Engineer: A glycine lies at the heart of this site, on a helix among leucines and charged residues. The target is a LuxR family two-component transcriptional regulator, and the binder is a 67-residue minibinder.

Target sequence: MEHETHAHTAQAAPPHAAATRGAPAVRVVIAEDSVLLREGLTRLLTDRGHHVVAGVGDADALLETIGDLAAQDDLPDVVVADVRMPPTHTDEGVRAAVRLRREHPGLGVLVLSQYVEERYATELLAGNSRGVGYLLKDRVAEVREFVDAVVRVAGGGTALDPEVVAQLLGRSRKQDVLAGLTPREREVLGLMAEGRTNSAIARQLVVSDGAVEKHVSNIFLKLGLSPSDGDHRRVLAVLTYLES

Starting binder: NFEELSKKEKLKVLEKRFEEFMKAADEIEDLLSEAGVSDEDIEKVIEIFTGILALFFKAFLKIEREN

Computed backbone of the complex, before any changes:
Amino acid sequence: MEHETHAHTAQAAPPHAAATRGAPAVRVVIAEDSVLLREGLTRLLTDRGHHVVAGVGDADALLETIGDLAAQDDLPDVVVADVRMPPTHTDEGVRAAVRLRREHPGLGVLVLSQYVEERYATELLAGNSRGVGYLLKDRVAEVREFVDAVVRVAGGGTALDPEVVAQLLGRSRKQDVLAGLTPREREVLGLMAEGRTNSAIARQLVVSDGAVEKHVSNIFLKLGLSPSDGDHRRVLAVLTYLES
Amino acid sequence: NFEELSKKEKLKVLEKRFEEFMKAADEIEDLLSEAGVSDEDIEKVIEIFTGILALFFKAFLKIEREN
Repeated sequence: MEHETHAHTAQAAPPHAAATRGAPAVRVVIAEDSVLLREGLTRLLTDRGHHVVAGVGDADALLETIGDLAAQDDLPDVVVADVRMPPTHTDEGVRAAVRLRREHPGLGVLVLSQYVEERYATELLAGNSRGVGYLLKDRVAEVREFVDAVVRVAGGGTALDPEVVAQLLGRSRKQDVLAGLTPREREVLGLMAEGRTNSAIARQLVVSDGAVEKHVSNIFLKLGLSPSDGDHRRVLAVLTYLES
Repeated sequence: NFEELSKKEKLKVLEKRFEEFMKAADEIEDLLSEAGVSDEDIEKVIEIFTGILALFFKAFLKIEREN
């Protein structure tokens, strides 16, 4: 029930700035070196009744600010941090996020990234995934979805950008395909990827040509390379191996 | 001419106009409240300003990706 008309025949004069009904106010620290994005995110959240306790432009300032707030027993509910911040614009925000979660397990952390970087998503989700989010920066323009993600992470939930999820699922799928091969089949596939013929593989592994042919046939079956009228199954198997 | 500016200059122009928009938006919200405009109508104005803010985000992020 998000309509103001639902509720409050008895309210005398609700402040307009806190017009979001039923949602508890979330306390937020923003770490973003772009003034436009930092001020815009601040307004977006304050218009919806949330409190931006501090805004900082780099990871060192973030860590110092959270340390100061922790010393005052006044931690925010969530930190919203850009992955790339001064001085190197590489992964300072992710490193800070991982550290803050270790030092303050109840603190939510929502990381914003310009690109899908599967490694950082995996690193942030390692261990306890509660109170963690990873969104692409473009998502901030989807205002309702962004604010919902902030609130969810602040409350101990998880928020992952759909594009990040799709990449993680795609990577896991490729690894699962090769995981079905026996150690011998994987060894044979590796030698195929080196450009060796079945006879050369047989000589190297000291087995019969027929044994190698059986392994190759099983590899095709397990990789889902069912009968193709073309002669491309060997090439597709090698490409699958090299893309893993 | 905006299209002739460098990436860095384009971002600075956007940031300046954004700051001007933010100040004007705050002033309008305050004036409407002081004039007795209903909370429901002020919420509608805030949603319009949110839409403009989202367009600033989109423009900024698009230019930031340029080489």

Analyst: Every structure and binding change here is computed rather than measured, reflecting how a structure prediction model rates each variant's interface.

Engineer: Binder F18, on helix 1, rests against target L36, E39 and G40. Does F18T reduce predicted binding?

Analyst: Yes, it reduces it, and the binder can no longer be placed reliably. Threonine is probably too small to cover the surface that G40, lacking a side chain, leaves open. F18 stays.

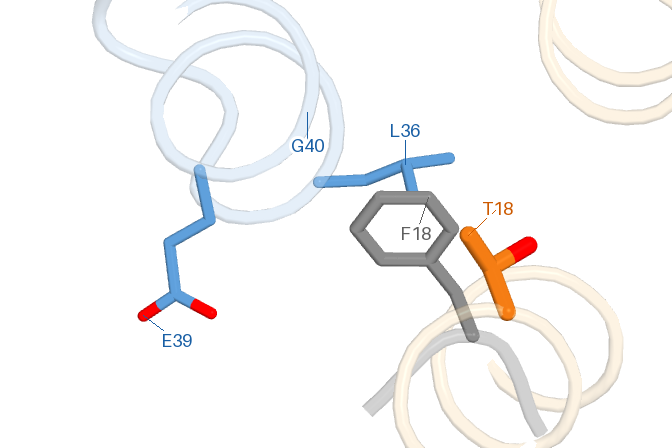
F18T beside target L36, E39 and G40, with the old side chain gray, the new one orange and target residues blue. Each close-up shows one of several predicted models, with close polar atoms joined by dashes; a bond that most other predictions lack is treated as absent in the text.

Engineer: Binder D39, on helix 2, touches target H16. Does D39T improve affinity?

Analyst: No, predicted affinity is steady. Threonine makes no lasting target contact, which suggests the H16 contact matters little. The parent sequence, meaning the best so far, is unchanged.

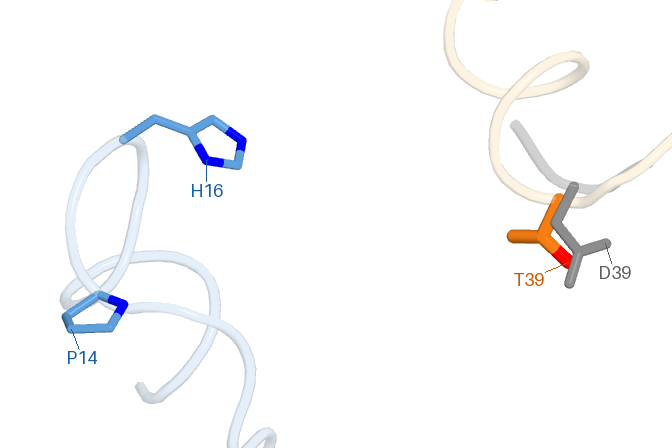
D39T with target P14 and H16.

Engineer: Binder A25, on helix 1, just grazes target R43. Does A25E make the binder stickier?

Analyst: No, it is predicted to be far less sticky, with no dependable bound arrangement. Glutamate might seem to suit an arginine, but it may crowd R43, which already pairs with binder D26 and E29. Alanine stays.

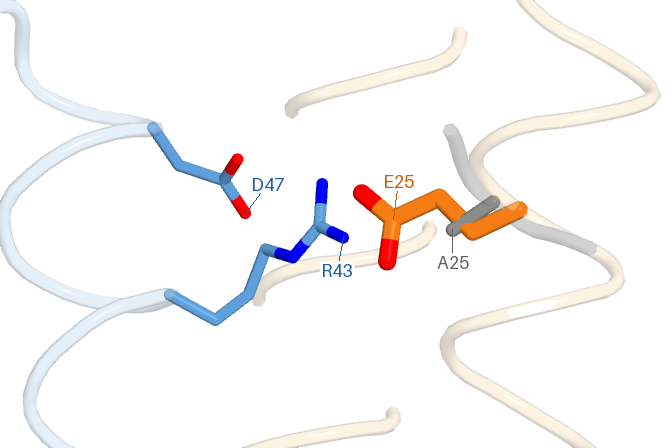
A25E with target R43 and D47.

Engineer: Binder E19, on helix 1, sits near the similarly negative target E39. Does E19M reduce binding?

Analyst: No, it greatly increases predicted binding. Methionine lies against E39, probably replacing repulsion with contact along that side chain's carbons. Elsewhere, binder E15 gains target V35 and binder R65 gains target Q114, while binder F18, A54 and F57 lose target E39, A141 and L44, respectively. E19M joins the parent sequence.

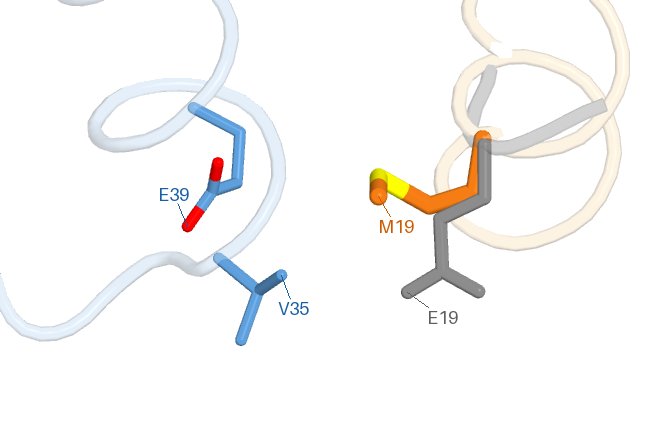
E19M with target V35 and E39.

Engineer: Binder E64, near the end of helix 2, forms a salt bridge with target K137. Can you tell me whether E64K improves affinity?

Analyst: No, predicted affinity drops sharply, and the binder's placement becomes uncertain. The likely cause is that an attractive pair becomes two positive charges repelling each other. E64 is kept.

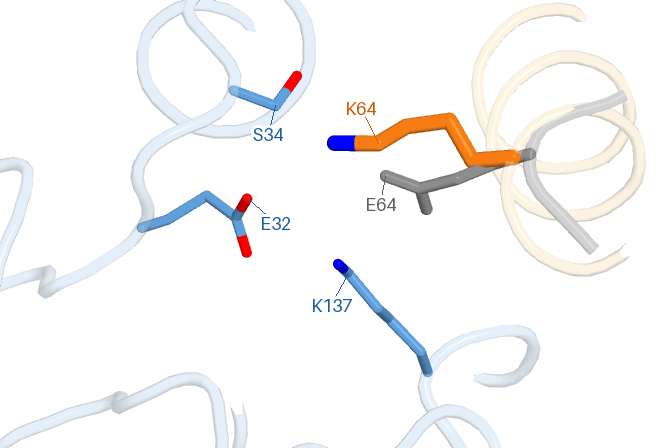
E64K laid onto the earlier design's pose, with target E32, S34 and K137.

Engineer: Binder T50, midway along helix 2, contacts target V143. Does T50H make the binder stickier?

Analyst: Yes, stickier in the prediction. Histidine instead meets target L44 and D47 and hydrogen-bonds to D47. Its ring plausibly suits this mixed patch by offering both a flat surface and a polar nitrogen. Binder L14 and A54 also pick up target L36 and A141, respectively. T50H is carried forward.

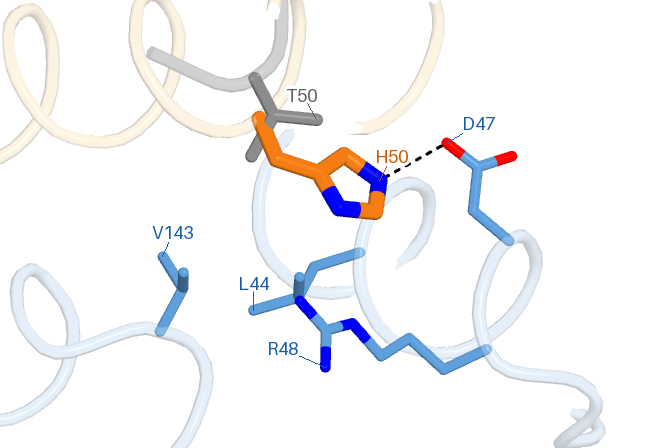
T50H with target L44, D47, R48 and V143.

Engineer: With H50 in the parent sequence, binder E64 still pairs with target K137. Does E64K reduce binding in this background?

Analyst: Yes, it greatly reduces predicted binding, again leaving no trustworthy pose. The gain at position 50 apparently cannot offset reversing this charge, so E64 remains.

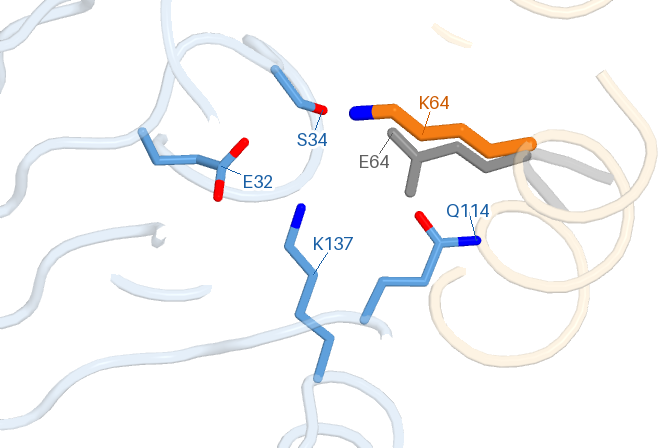
E64K with target E32, S34, Q114 and K137.

Engineer: Binder E47, on helix 2, makes a salt bridge to target R48. Does E47R improve affinity?

Analyst: No, computed affinity drops. The new arginine sits close to R48, so repulsion presumably takes the place of attraction. The mutation is left out.

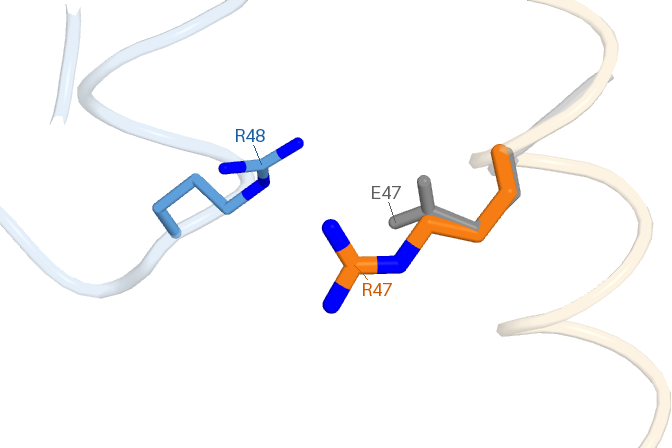
E47R with target R48.

Engineer: One turn earlier, binder E43 forms a salt bridge with target R21 in the current parent sequence. Does E43R make the binder stickier?

Analyst: No, it is modelled as about equally sticky. Arginine finds no consistent target partner, so this bridge appears dispensable, perhaps because R21 lies outside the main helical site. E43 stays.

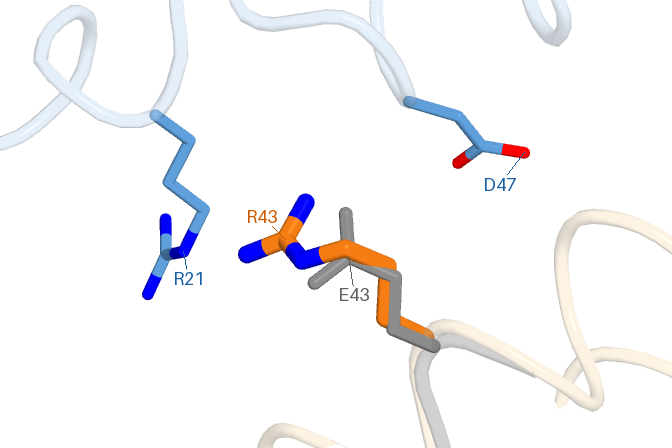
E43R with target R21 and D47.

Engineer: Binder L53, on helix 2, sits against target G40 and R43. Does L53I reduce binding?

Analyst: No, it increases predicted binding. Isoleucine keeps R43 and trades G40 for target L44, and binder F57 regains its own contact with L44. Branching closer to the backbone may fit the same hydrophobic bulk better against that leucine. L53I enters the parent sequence.

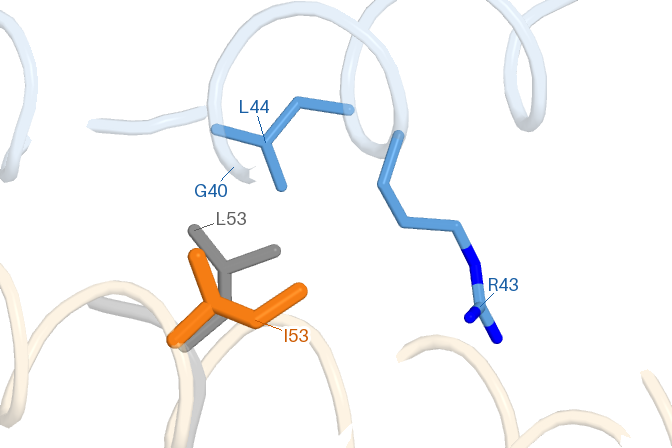
L53I with target G40, R43 and L44.

Engineer: Binder D26, on helix 1, has a salt bridge to target R43. Can you tell me whether D26W improves affinity?

Analyst: No, predicted affinity falls steeply, and no reliable bound pose emerges. Tryptophan removes the negative charge and adds considerable bulk, and either could be responsible. D26 is retained.

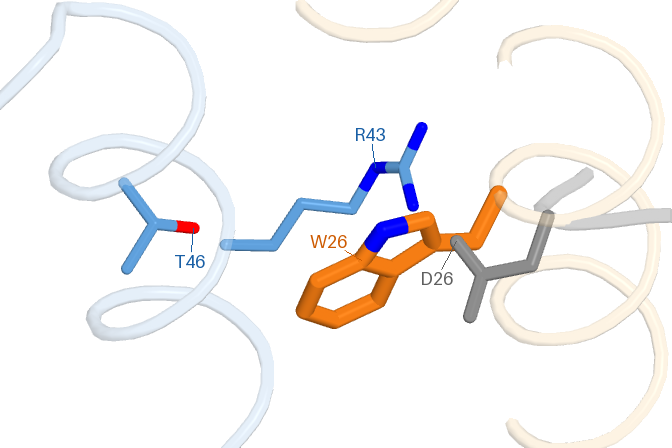
D26W with target R43 and T46.

Engineer: Binder L14, on helix 1, leans on target L36. Does L14P make the binder stickier?

Analyst: No, it is predicted to be less sticky. Proline only brushes L36. Reduced hydrophobic contact may explain this, and proline may also distort the helix because it cannot donate a backbone hydrogen bond. L14 stays.

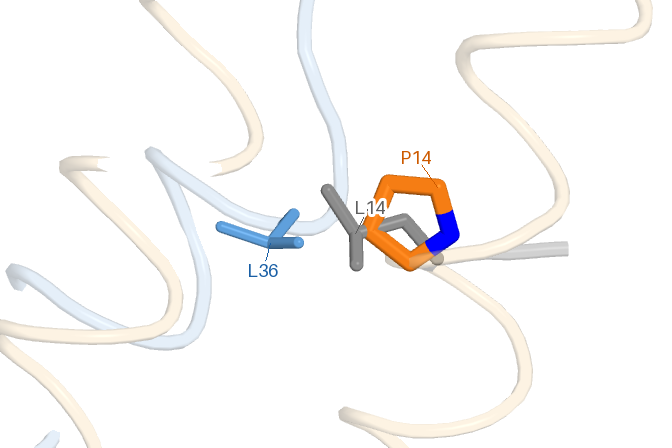
L14P with target L36.

Engineer: Binder M19 lies against target E39. Does M19L reduce binding?

Analyst: No, predicted binding holds. Leucine touches target E39 and V35, while binder L14 loses target L36. That suggests position 19 benefits from an uncharged, hydrophobic side chain without needing methionine specifically. The parent sequence keeps M19.

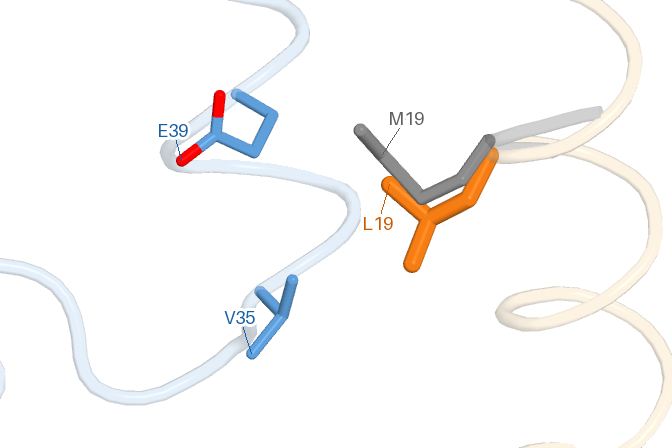
M19L with target V35 and E39.

Engineer: Binder F18 now covers target L36 and G40. Does F18L improve affinity?

Analyst: No, modelled affinity drops. Leucine keeps L36 but misses G40. Binder M22 gains contact with target E39 and a backbone hydrogen bond to target R43, but binder L14 loses target L36, and binder E64 loses its bridge to target K137. Together with F18T, this suggests that the ring's size and reach matter beyond hydrophobicity alone. F18 remains.

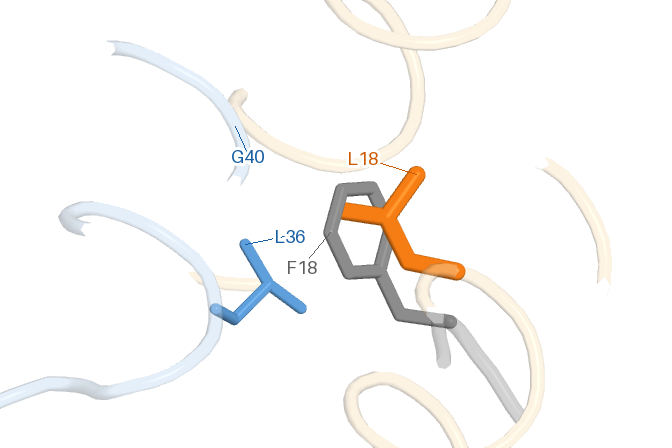
F18L with target L36 and G40.

Engineer: In the present parent sequence, binder E43 on helix 2 has no persistent target contact. Does E43L make the binder stickier?

Analyst: No, about equally sticky by prediction. Leucine finds no stable partner either, and the mutation is not kept. Acidic, basic and hydrophobic residues all fare similarly, so this position probably contributes little.

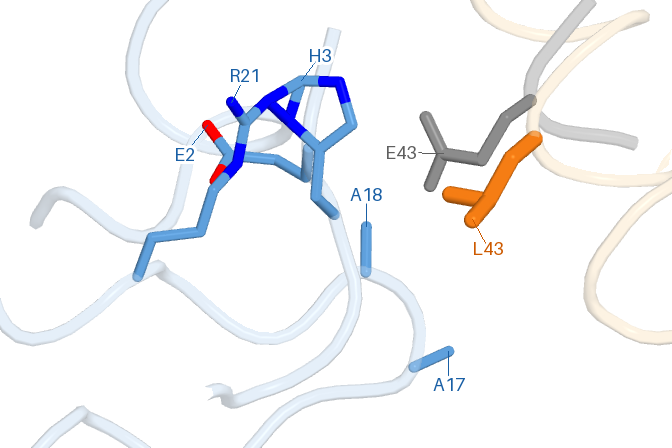
E43L with target E2, H3, A17, A18 and R21.

Engineer: Which variant ranks best overall?

Analyst: The one carrying E19M, T50H and L53I. Its predicted binding is far better than the start's, and its interface is modelled with confidence.

Final binder: NFEELSKKEKLKVLEKRFMEFMKAADEIEDLLSEAGVSDEDIEKVIEIFHGIIALFFKAFLKIEREN

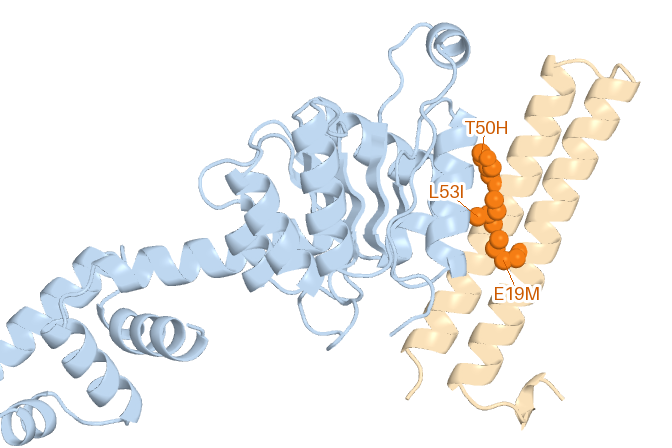
The whole final complex, with the target pale blue, the binder pale orange and side chains that differ from the start as orange spheres.

Engineer: What does this target want from a binder?

Analyst: The predictions favor hydrophobic cover along the target helix from L36 to L44. On binder helix 1, that means leucine at 14, phenylalanine at 18 over target G40, and methionine or leucine at 19 beside target E39. On helix 2, they favor isoleucine at 53 against target L44 and histidine at 50 hydrogen-bonding to target D47. Binder F57 and F60 also lie on the hydrophobic patch, though no variant tests them.

Around that core, the predictions favor acidic binder residues at 26, 47 and 64, facing target R43, R48 and K137, respectively. Binder positions 39 and 43 tolerate the mutations tried. The binder choices they disfavor are glutamate at 19 or 25, a smaller side chain at 18, proline at 14, tryptophan at 26, and positive charge at 47 or 64.